Scientist: The target is a bacterial endonuclease domain-containing protein, possibly just one domain of it, and the binder is a nanobody, numbered sequentially along its chain.

Target: MTGAEKVLWRRLRGNQVGGLHFRRQQIIQGFIVDFYCDSAALAIEVDGDIHLSTQEYDRDRDRSIEGLGIRVLRFSNEQVQRDIEAVLISITTAAIDAPP

Starting nanobody: EVQLQESGGGLVQAGGSLRLSCAASGSTISNYVMGWYRQAPGKQREVVAVISSRGGSNYVDSVKGRFTISRDNAKNTVYLQMNSLKPEDTAVYYCNVIAGRYAGLFEWGKGTLVTVSS

In silico complex, binder last:
């Protein structure tokens, strides 16, 4: 895990954010997602820099995961390291959205 | 390039109300979790309200019951209704994308100043 992934994990582990249970390094459709909450159908990715080729790969990967009814939330390393409260609030807010 | 432009700030007496707007251009924001932040002089920028892509919202305790975040995806715009304003709400208010497929591509706007007099 990267430094940012470790920071986020310390805040997510043990169901300490909204009672949500996250798993690390979950395999979905052959892709590894950084964190996954089954009860909320929510996958979380922590990324570094974004480039056009990286965006195309992530778009296809995210479409495959989203095809299962799983939402993908993506945060930058900077957001996690410098704005962790906004990251956590957005995770809990997304988790309370009901699927249609 | 995605741009966010905040507006609607001003000087208001304690107990008063303001409505902030955050207009996005260069990309649609409908699939993103959006947030309003504020930064008081000498303090770190802090989130105050969050709205999910499906309209669910959440607030920090200090503004809960007084602030309402909303979005109009057809106008590519997020709003913050601020009621019962207090002097401690004085800050520059910013909007930004908090989460989504390409959240790291959004730069901060200039913000909009809210000054609440006692």

Where does it sit?

Colleague: Its CDR3 lies along the target strand containing L73, R74 and F75, while CDR2 and the framework cover a helix bearing A86, I89 and T93, with D97 just beyond. These structures and all binding outcomes are model predictions, not measurements. Each mutant is compared with the reference, the best design so far.

Scientist: What does G56S in CDR2 do?

Colleague: It is predicted to stabilize the complex greatly and becomes the reference. Glycine offers target D97 only a backbone hydrogen bond. Serine bonds to D97 and rests against target I96, so a small hydroxyl seems to suit this spot. CDR3 also gains contacts with target R74, F75 and Q79.

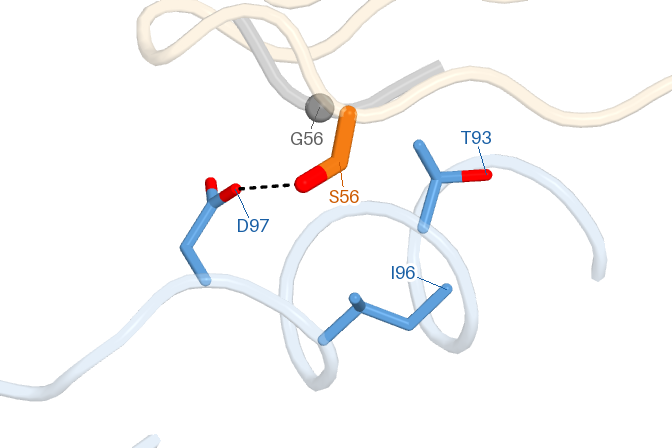
G56S near target T93, I96 and D97, with the old side chain gray, the new one orange and target residues blue. Throughout, dashed lines are the polar contacts of just the one model drawn; a bond that most other predictions lack is treated as absent in the text.

Scientist: And G100I in CDR3?

Colleague: The predicted effect is strongly negative. G100 pairs backbone to backbone with target R74, and with isoleucine the model cannot place the nanobody reliably. So close an approach probably leaves little room for a branched side chain.

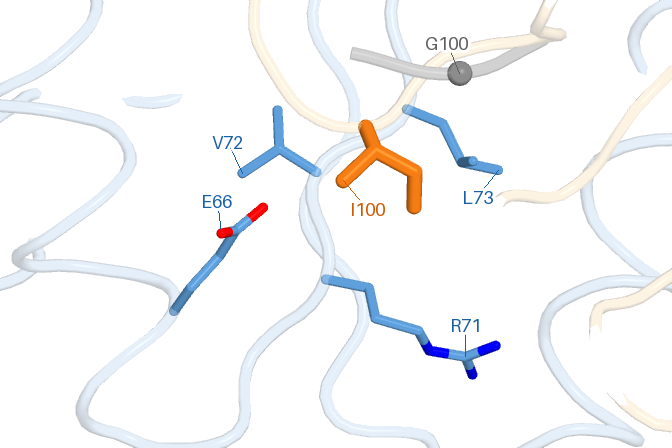
G100I beside target E66, R71, V72 and L73.

Scientist: What about its neighbor, R101P?

Colleague: It is predicted to be harmless, without a gain, so arginine stays. Proline gives up a salt bridge to target E66 and a hydrogen bond to target Y57 but keeps the backbone bond to R74, suggesting that the backbone matters more here.

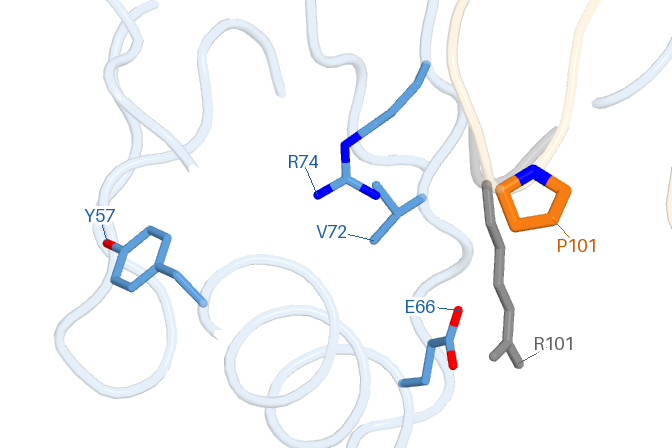
R101P with target Y57, E66 and R74.

Scientist: How does N58R in CDR2 fare?

Colleague: It is much less likely to bind, by the model. Asparagine lies against target I89 and T93, whereas arginine yields no dependable arrangement. A long, charged side chain may fit poorly on this largely nonpolar patch.

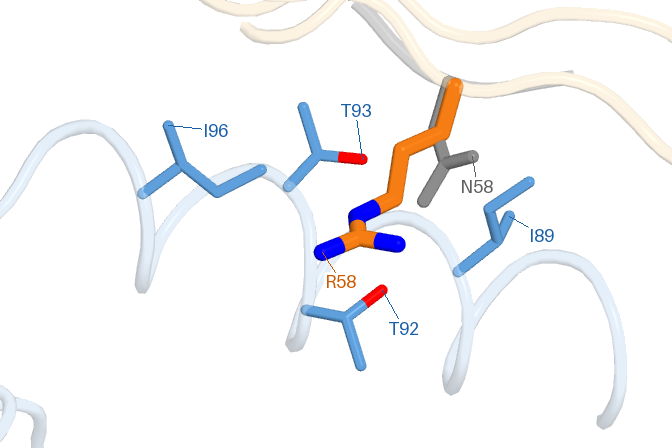
N58R facing target I89, T92, T93 and I96.

Scientist: And R54G in the same loop?

Colleague: Predicted affinity is higher, making this the reference. Arginine touches target D97 and bonds to the A98 backbone, but sits near the target's positive R71. Glycine bonds to D97 through its backbone, and plausibly benefits from ending that repulsion.

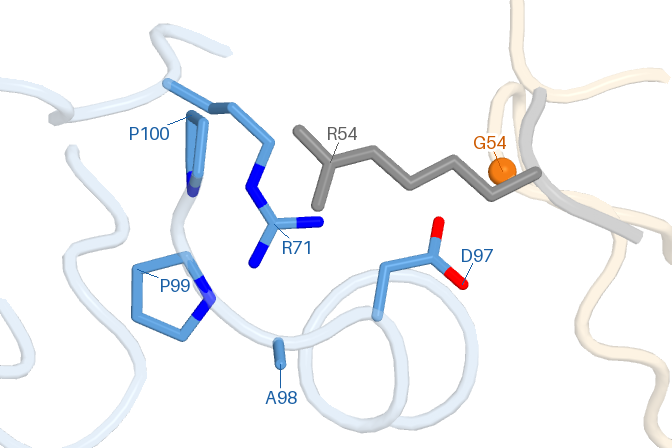
R54G near target R71, D97 and A98.

Scientist: What happens with Y102F+G104N+L105Y in CDR3?

Colleague: The set is predicted to destabilize the complex. F102 leans on target R59, which tyrosine only grazes, and Y105 meets target Q79 as leucine does. But N104 loses glycine's backbone bond to Q79, and binder A103 leaves target F75 and S76. Those losses may matter, though no single substitution can be blamed.

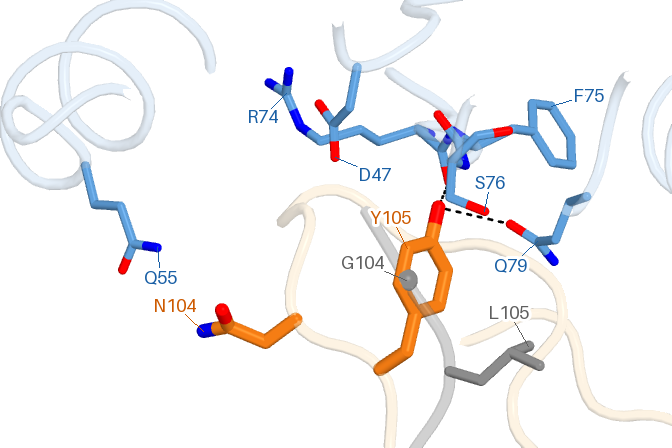
L105Y and G104N near target R74, F75, S76 and Q79, with the old binder laid onto the new pose.

Scientist: Back in CDR2, S56D?

Colleague: It is predicted to be very harmful. Serine's contacts with target I96 and D97 give way to an uncertain placement of the whole nanobody. Aspartate would put a negative charge beside D97, a likely source of repulsion.

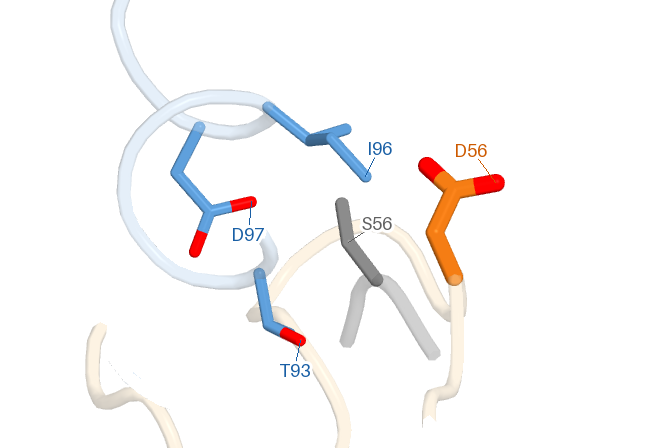
S56D beside target T93, I96 and D97.

Scientist: How about I98V+A99I+G100V?

Colleague: Predicted affinity is far lower, and no convincing complex emerges. In the reference, I98 contacts target Q79, A86 and S90, A99 nestles against target L73 and F75, and G100 pairs with R74. Added bulk may crowd the strand, as with G100I, but the three effects cannot be separated.

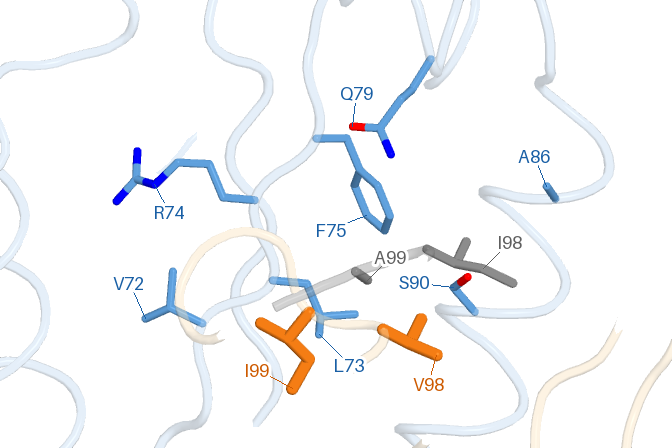
I98V and A99I among target L73, F75, Q79, A86 and S90.

Scientist: And S52G+I98L+Y102K, spanning CDR2 and CDR3?

Colleague: Together they are predicted to be helpful and form the new reference. G52 loses serine's hydrogen bond to target D97, but the backbones of binder S53 and G55 now bond there, perhaps because the loop settles closer. L98 keeps target Q79 and A86 but leaves S90, and K102, like tyrosine, only brushes target R74. Binder Y37 gains packing on target D83, while binder N58 loses it on I89 and T93. The credit belongs to the set.

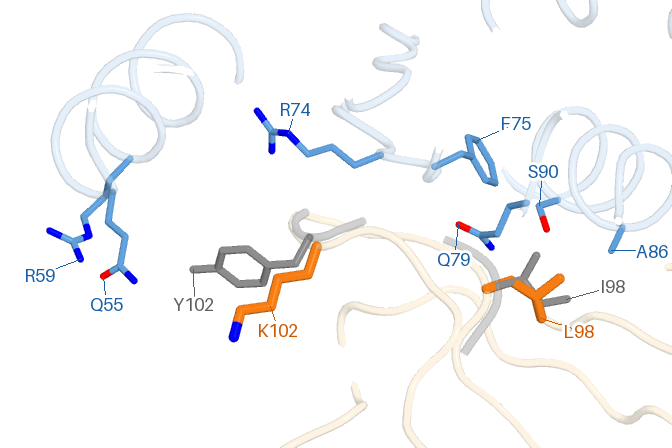
I98L and Y102K with target R59, R74, Q79, A86 and S90.

Scientist: What does L98F+G100Q+R101H do?

Colleague: It is predicted to destabilize the complex severely. The reference residues hold target Q79, A86, R74 and E66, while the mutant has no trustworthy placement. Filling position 100 is again a suspect, though the larger ring at 98 or the histidine could contribute.

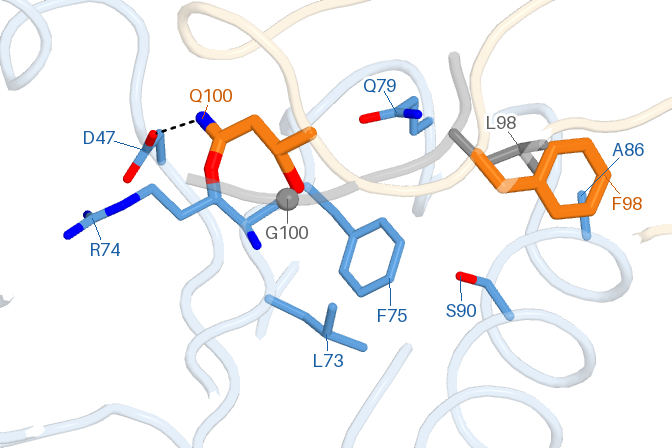
L98F and G100Q near target L73, R74, F75, Q79 and A86.

Scientist: And G104T alone?

Colleague: The predicted effect is large and negative. Glycine's backbone bond to target Q79 disappears, threonine finds no lasting partner, and binder Y37 stops packing on target D83. Asparagine loses the same Q79 bond, so this stretch may need glycine's flexibility.

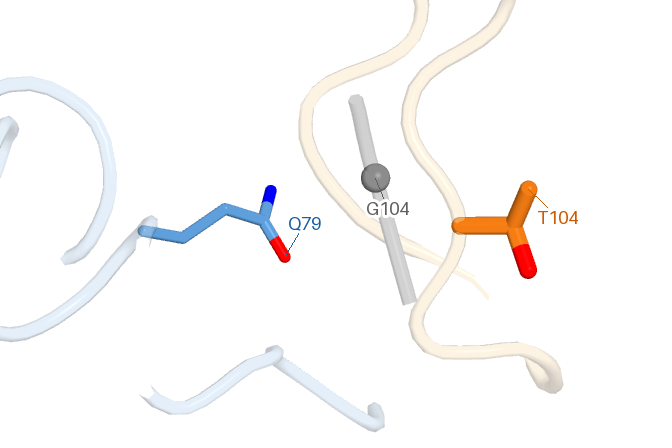
G104T beside target Q79.

Scientist: What about V33Q in CDR1?

Colleague: It is less likely to bind, by the model. Valine simply rests on target S90, and glutamine adds hydrogen bonds to that residue's side chain and backbone. However, binder Y37 loses target D83, and binder N58 trades its bond to T93 for one to T92. The longer side chain may shift the nanobody along the helix.

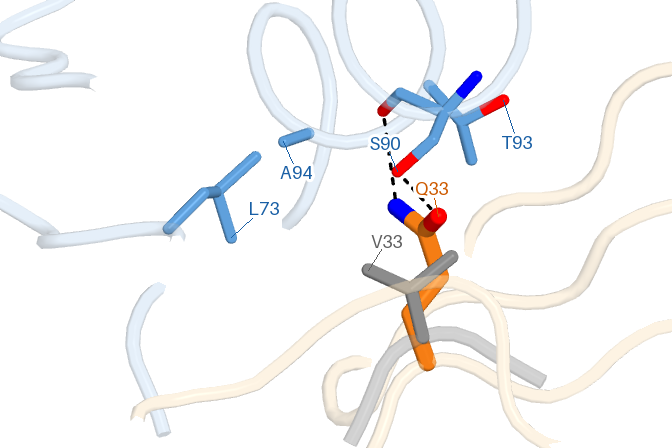
V33Q with target L73, S90, T93 and A94.

Scientist: And S53G in CDR2?

Colleague: The predicted effect is neutral, so serine stays. Both residues bond to target D97 through the backbone, which suggests the hydroxyl adds little.

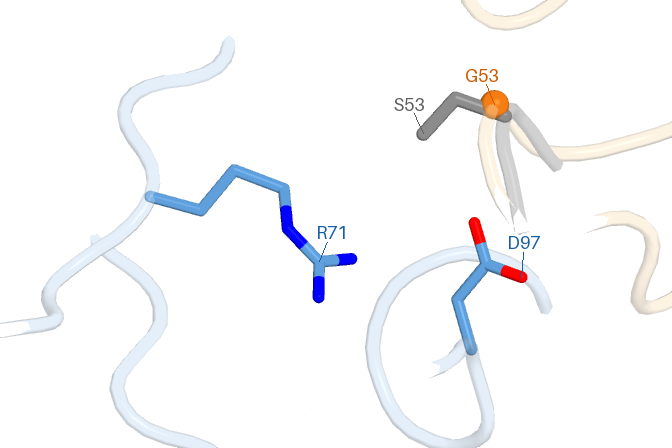
S53G near target R71 and D97.

Scientist: Next door, G52N?

Colleague: Predicted affinity falls sharply. Glycine only skims target T93 and D97, yet asparagine leaves the model without a reliable complex. The space beneath the loop is probably too tight for it.

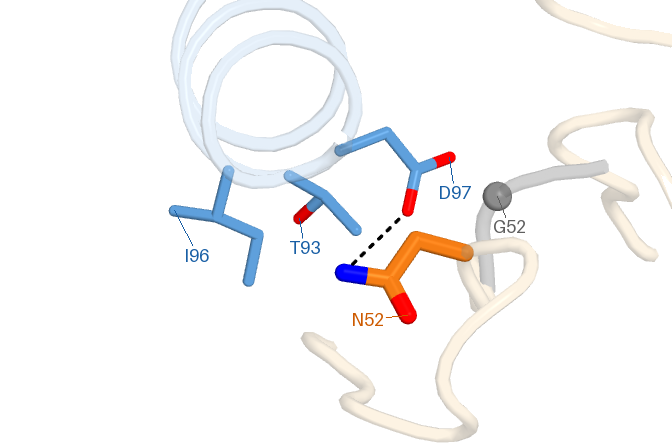
G52N facing target T93, I96 and D97.

Scientist: And G52V?

Colleague: It is predicted to be very harmful. Valine makes fuller contact with target T93, A94 and D97, but binder S53 and G55 lose their backbone bonds to D97. It seems to prop the loop away from its partner.

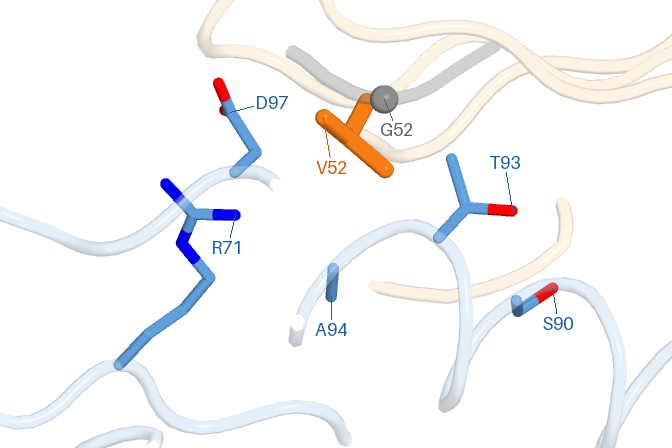
G52V among target T93, A94 and D97.

Scientist: What about restoring starting residues with G52S+S56G+K102Y?

Colleague: That mutant is far less likely to bind, by the model. S52 regains its bond to target D97, but those from binder S53 and G55 vanish. G56 gives up serine's hydrogen bonds to target I96 and D97, while Y102 remains peripheral. This fits the importance of the CDR2 network, without isolating one cause.

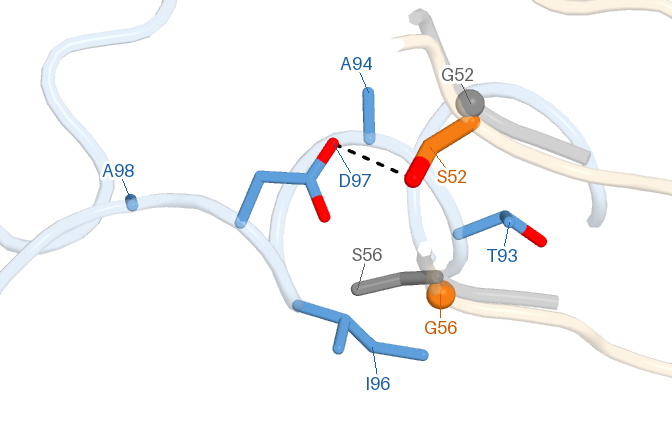
S56G and G52S near target T93, I96 and D97.

Scientist: And V50I, at the base of CDR2?

Colleague: It is predicted to destabilize the complex greatly. Both residues sit on target I89 and T93, so the local contacts don't explain it. Binder Y37 loses its hold on target D83, hinting that even one extra carbon displaces the framework.

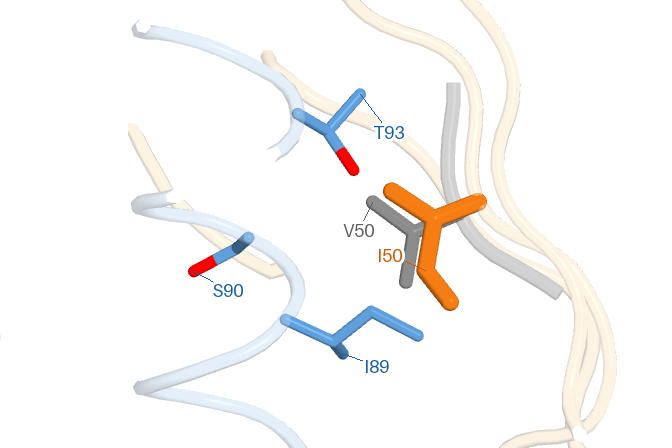
V50I against target I89, S90 and T93.

Scientist: Which design comes out best overall?

Colleague: The one carrying S52G+R54G+G56S+I98L+Y102K. Its interface is confidently modelled, and its predicted affinity is far above the starting nanobody's.

Final nanobody: EVQLQESGGGLVQAGGSLRLSCAASGSTISNYVMGWYRQAPGKQREVVAVIGSGGSSNYVDSVKGRFTISRDNAKNTVYLQMNSLKPEDTAVYYCNVLAGRKAGLFEWGKGTLVTVSS

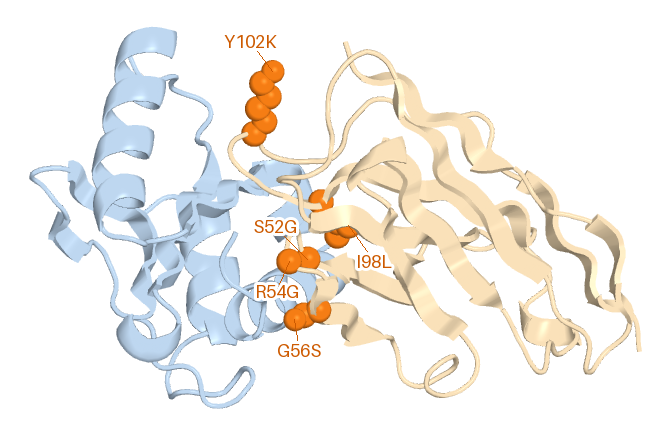
The whole final complex, with the target pale blue, the binder pale orange and side chains that differ from the start as orange spheres.

Scientist: So what does this target want from a binder?

Colleague: The predictions favor close backbone contact made by small residues. Around target D97, that means glycine at binder 52 and 54, serine at 56, and serine or glycine at 53. Along the target strand and Q79, they favor glycine at 100 and 104, and the best design keeps a small A99 against L73 and F75, with leucine at 98 reaching A86. Position 101 can lose its salt bridge while its backbone still holds R74.

On the helix, the model prefers compact valines at binder 33 and 50 and asparagine over arginine at 58, with Y37 bonded to target D83. It disfavors a negative charge beside target D97, arginine near target R71, and added bulk at the tight positions, even when that bulk makes new contacts.